The starting design was a nanobody set against a largely helical face of Avd, a diversity-generating retroelement protein from Betaproteobacteria.

Target: MNRPQGRGATALEKHYAFLLWLLPTLEQFPRGQKFLLGDRMQTAALLTMEALVEATYSRRPDAILNRANLDLEKLRVLCRLAHDLRHLDHRRYEFAARALDETGRLVGGWRKALQARTGDADGPE

Starting nanobody: QVQLVESGGGLVQAGGSLRLSCAASGRTLRYNPMGWFRQAPGKEREFVAAIISIFDFTYYADSVKGRFTISRDNAKNTVYLQMNSLKPEDTAVYYCAAIRPNDLDGKESNVLYWGQGTQVTVSS

With each chain numbered sequentially, the binder's CDR1 loop lay along target Glu13 to Leu20, CDR2 covered a patch around target Ala17 and Phe95, and CDR3 reached target Trp21, Pro24, Arg91 and Arg92. Every structure and outcome here came from prediction, with nothing measured in an assay. Each round altered the best design so far, called the parent.

## Round 1: I54K + Y59W + P101L

Binder Ile54 rested on target Glu13, Lys14 and Ala17, binder Tyr59 grazed target Phe95 and Arg98, and binder Pro101 met target Leu20. Computed binding went up sharply, making this variant the parent.

Lys54 kept a backbone hydrogen bond to target Lys14 and formed a salt bridge with target Glu13, while binder Arg30 lost its own. Trp59 settled against target Arg91, Leu101 only brushed target Leu20 and Trp21, and binder Phe57 gained contact with target Arg91 and Glu94. The new charge pair and aromatic packing may have helped, but no substitution was tested alone.

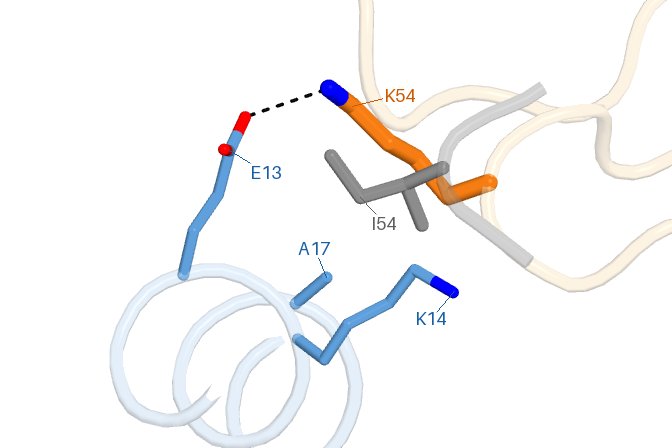
I54K beside target Glu13, Lys14 and Ala17, with the old side chain gray, the new one orange and target residues blue. Each close-up shows one of several predicted models, with close polar atoms joined by dashes; the description keeps to bonds found in a majority of the models.

## Round 2: Y31E + F55S + D56F

Binder Tyr31 lay on target Tyr16, Ala17 and Leu20; binder Phe55 covered target Ala17, Phe18, Phe95 and Ala99; binder Asp56 skimmed target Arg98. Computed binding went down steeply, and no reliable pose emerged. Replacing two rings with polar groups probably left nonpolar surface uncovered.

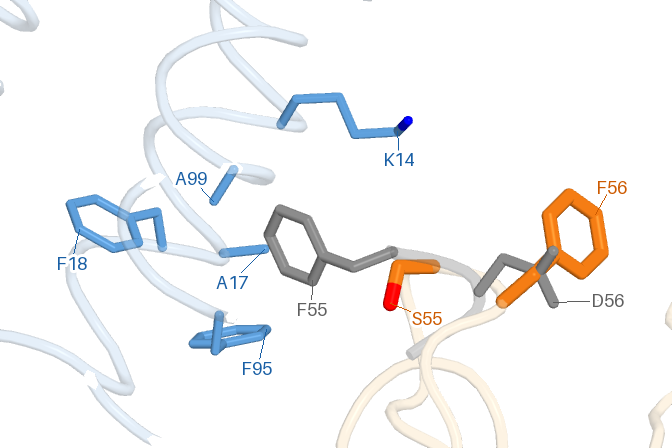
F55S + D56F on the parent's pose, near target Ala17, Phe18 and Phe95.

## Round 3: R30L + F55V + W59L

In the parent, Arg30 had no steady partner, Phe55 occupied its hydrophobic patch, and Trp59 leaned on target Arg91. The trio sent computed binding far down, leaving the placement uncertain. Smaller side chains at 55 and 59 may have lost packing, though their effects could not be separated.

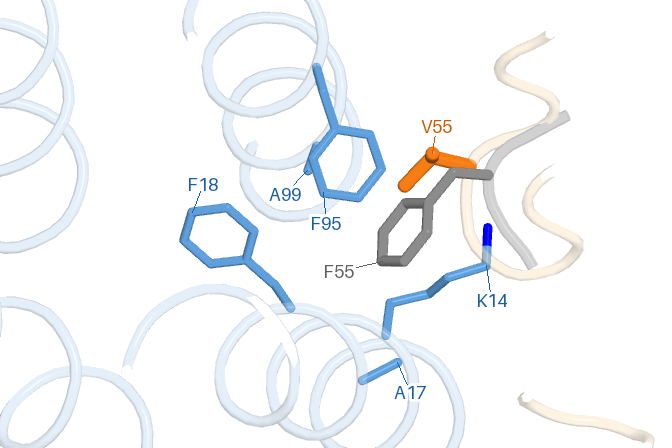
F55V on the parent's pose, near target Ala17, Phe18, Phe95 and Ala99.

## Round 4: I52M + N102Y + L104Y

Binder Ile52 touched target Phe95, and binder Asn102 touched target Pro24. Binder Leu104 nestled among target Trp21, Arg91, Arg92 and Phe95, with a backbone hydrogen bond to Arg91. Computed binding dropped heavily. No dependable complex was predicted, perhaps because the added bulk crowded the interface.

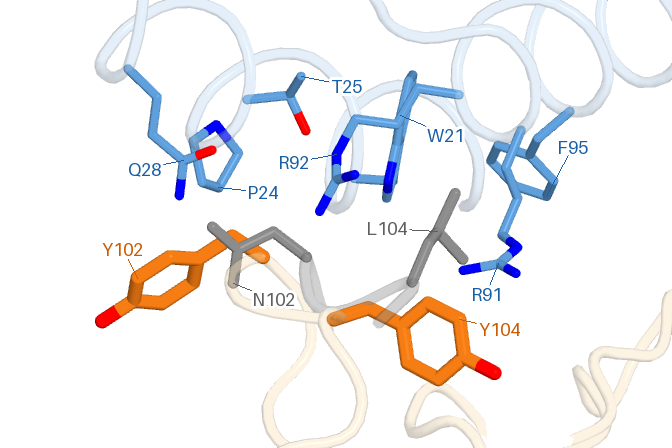
N102Y + L104Y on the parent's pose, near target Trp21, Pro24 and Phe95.

## Round 5: I52S

This substitution changed only binder Ile52, the neighbor of target Phe95. Computed binding went a long way down, and the pose became unclear. Small, polar serine likely could not replace isoleucine's hydrophobic contact with the ring.

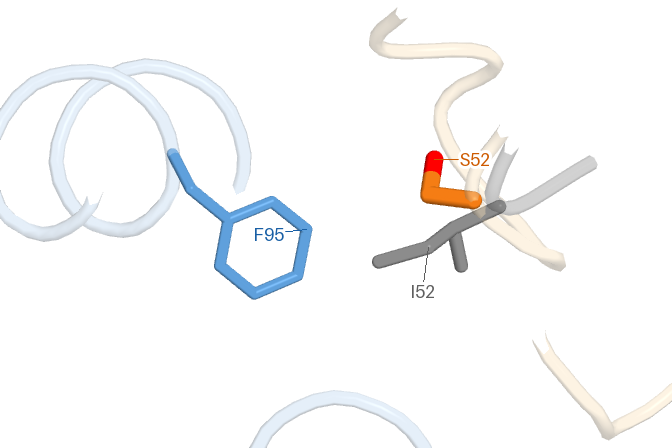
I52S on the parent's pose, beside target Phe95.

## Round 6: N102D

Binder Asn102, resting on target Pro24, became the similarly shaped but negative aspartate. Computed binding went up, and N102D joined the first round's substitutions in the parent.

Asp102 retained that contact and added a hydrogen bond to target Gln28, while binder Lys54 gained packing against target Ala17. A carboxylate is a good acceptor for glutamine's amide hydrogens, which plausibly explained the gain.

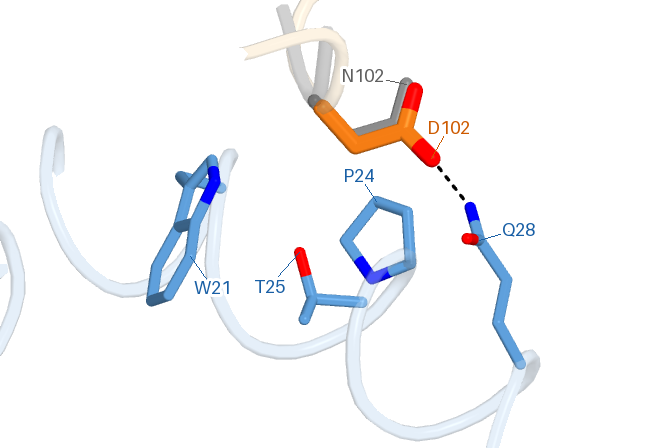
N102D with target Trp21, Pro24, Thr25 and Gln28.

## Round 7: L104F

Phenylalanine replaced binder Leu104 amid target Trp21, Arg91, Arg92 and Phe95. Down went computed binding, by a wide margin, with no trustworthy pose. Both side chains are hydrophobic, so the ring's size or flat shape was the likelier problem.

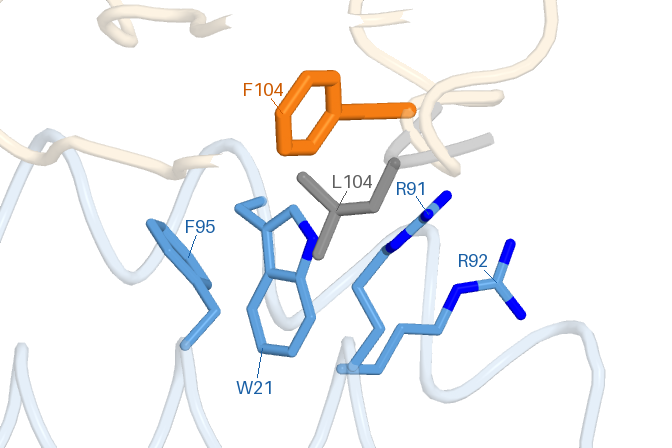
L104F with target Trp21, Arg91, Arg92 and Phe95.

## Round 8: L104Y

The same binder leucine, next to target Trp21 and Phe95, became tyrosine. Computed binding again fell far, and the binder could not be placed reliably. This supported the idea of a snug site and showed that L104Y alone could produce a loss like that of round 4.

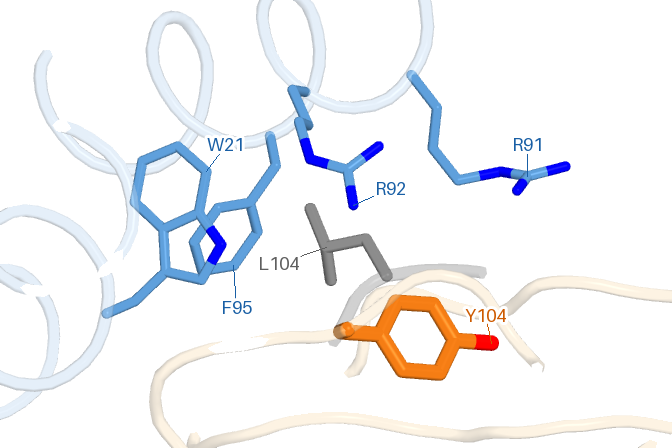
L104Y on the parent's pose, among target Trp21, Arg91, Arg92 and Phe95.

## Round 9: F55T

Binder Phe55, spanning target Ala17, Phe18, Phe95 and Ala99, became threonine. The result was a large fall in computed binding and an unresolved pose. Like serine and valine earlier, threonine was probably too small to cover this patch.

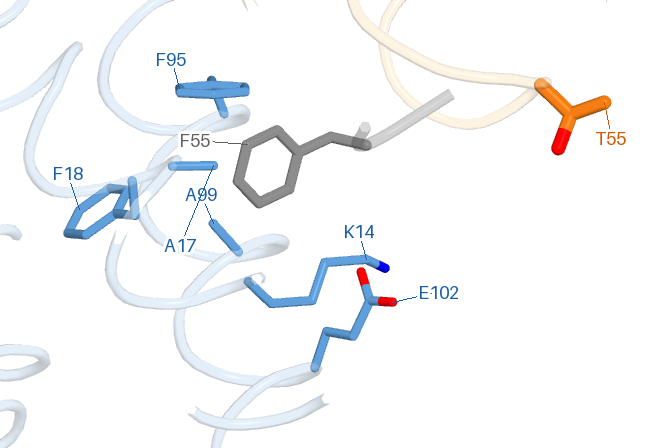
F55T on the parent's pose, near target Ala17, Phe18, Phe95 and Ala99.

## Round 10: Y31H

Histidine took the place of binder Tyr31, which lay along target Tyr16, Ala17 and Leu20. Computed binding went down markedly, without a convincing pose. A smaller, more polar ring apparently suited this nonpolar stretch poorly.

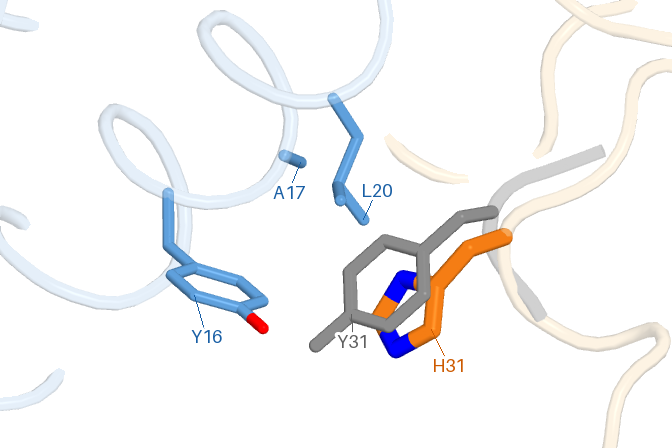
Y31H on the parent's pose, beside target Tyr16, Ala17 and Leu20.

## Round 11: I52F

Binder Ile52, in contact with target Phe95, became phenylalanine. Computed binding went down, though less than with serine. Phe52 kept target Phe95 and also reached target Trp21, so the contacts alone did not explain the loss. The larger ring may have fitted less comfortably.

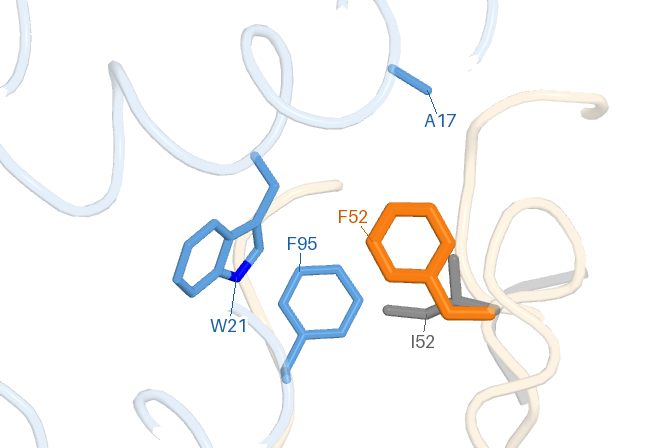
I52F with target Ala17, Trp21 and Phe95.

## Round 12: F55D + L104Q + D105S

Binder Phe55 and Leu104 both pressed against target Phe95, while binder Asp105 formed salt bridges with target Arg91 and Arg92. Together the substitutions drove computed binding far down, and no clear pose remained. Lost hydrophobic packing, lost charge pairing or both could have been responsible.

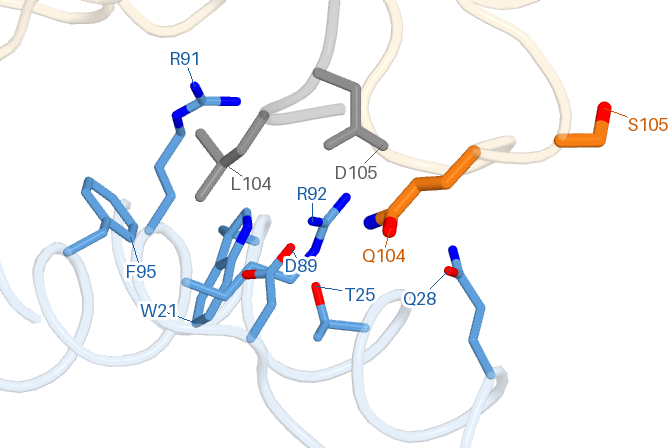
L104Q + D105S on the parent's pose, near target Trp21, Arg91, Arg92 and Phe95.

## Round 13: R100M

Binder Arg100 made only glancing contact with target Gln28. With methionine there, computed binding went down steeply and the placement was uncertain. So slight a contact did not account for this; arginine may have supported CDR3's shape or charge balance.

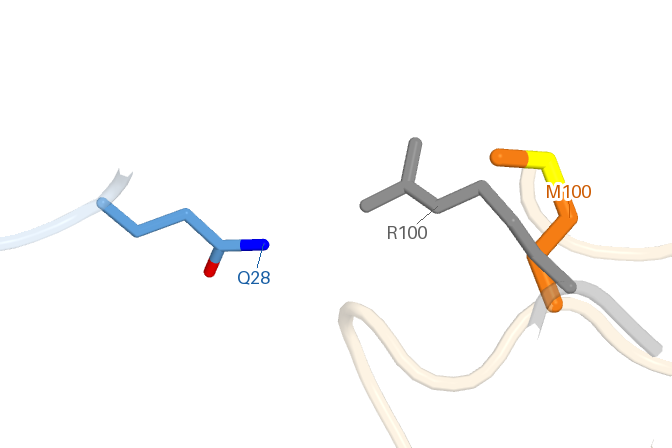
R100M on the parent's pose, beside target Gln28.

## Round 14: F57K

Binder Phe57 sat against target Arg91, Glu94, Phe95 and Arg98. Lysine took computed binding far below the parent's, with no secure pose. It removed a broad ring and probably brought positive charge too near the two target arginines.

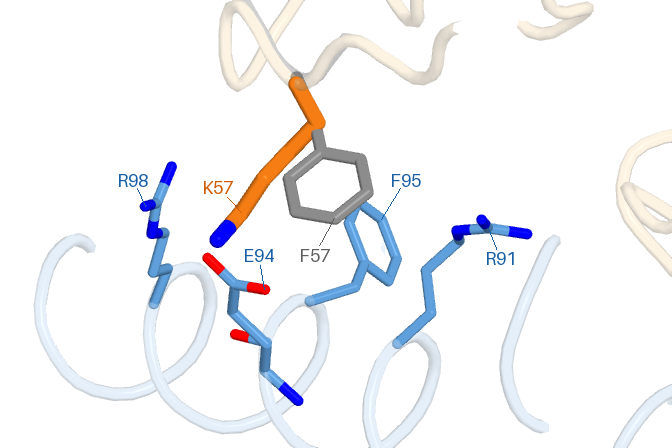
F57K on the parent's pose, among target Arg91, Glu94, Phe95 and Arg98.

## Round 15: D105H

Binder Asp105 paired with target Arg91 and Arg92 but also lay near the like-charged target Asp89. Computed binding went down sharply with histidine, leaving the pose in doubt. The salt bridges were likely worth more than any relief from repulsion.

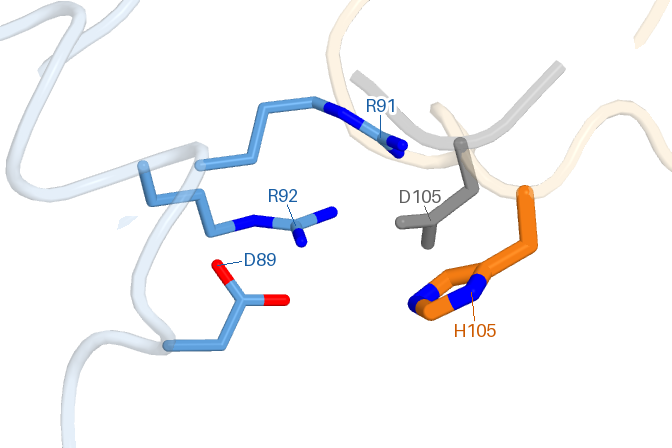
D105H on the parent's pose, near target Asp89, Arg91 and Arg92.

## Round 16: I52R + F57Y + L101D

Binder Ile52 and Phe57 shared target Phe95, and binder Leu101 lightly touched target Leu20 and Trp21. A large drop in computed binding followed, with no reliable arrangement predicted. Charges beside hydrophobic surface were a plausible cause, although tyrosine's added hydroxyl could also have contributed.

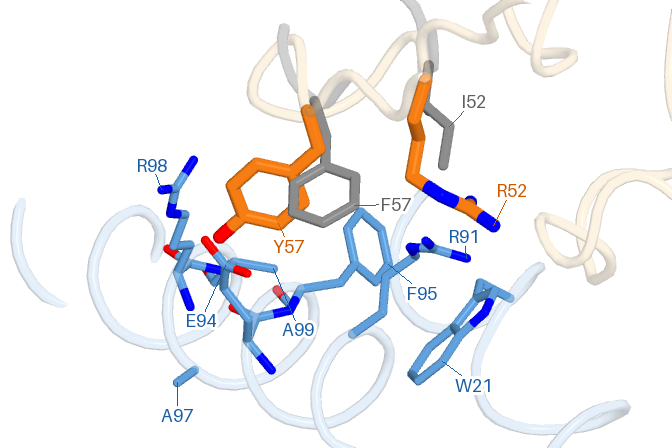
I52R + F57Y on the parent's pose, near target Trp21, Glu94, Phe95 and Arg98.

## The final design

The best design was that of round 6, carrying I54K + Y59W + P101L + N102D. Its computed binding stood far above the starting design's, and its interface was confidently predicted.

Final nanobody: QVQLVESGGGLVQAGGSLRLSCAASGRTLRYNPMGWFRQAPGKEREFVAAIISKFDFTWYADSVKGRFTISRDNAKNTVYLQMNSLKPEDTAVYYCAAIRLDDLDGKESNVLYWGQGTQVTVSS

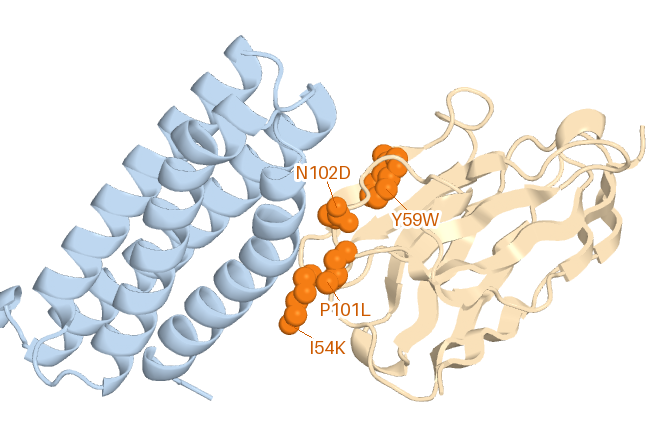
The final complex, with the target pale blue, the binder pale orange and side chains that differ from the start as orange spheres.

The predictions favored a closely fitted hydrophobic center around target Phe95, built from aromatic rings at binder positions 55 and 57 and branched aliphatic side chains at 52 and 104. Binder Tyr31 covered the neighboring nonpolar stretch. Around this center they favored aspartates at binder 105, facing target Arg91 and Arg92, and at binder 102, facing target Gln28. Binder Lys54, Trp59 and Leu101 were supported only as a set, and Lys54's salt bridge was not among the final contacts.

The predictions argued against shrinking the central side chains or making them polar, putting rings at binder 52 or 104, and removing the negative charge at binder 105. They also favored keeping binder Arg100, despite how little of the target it touched.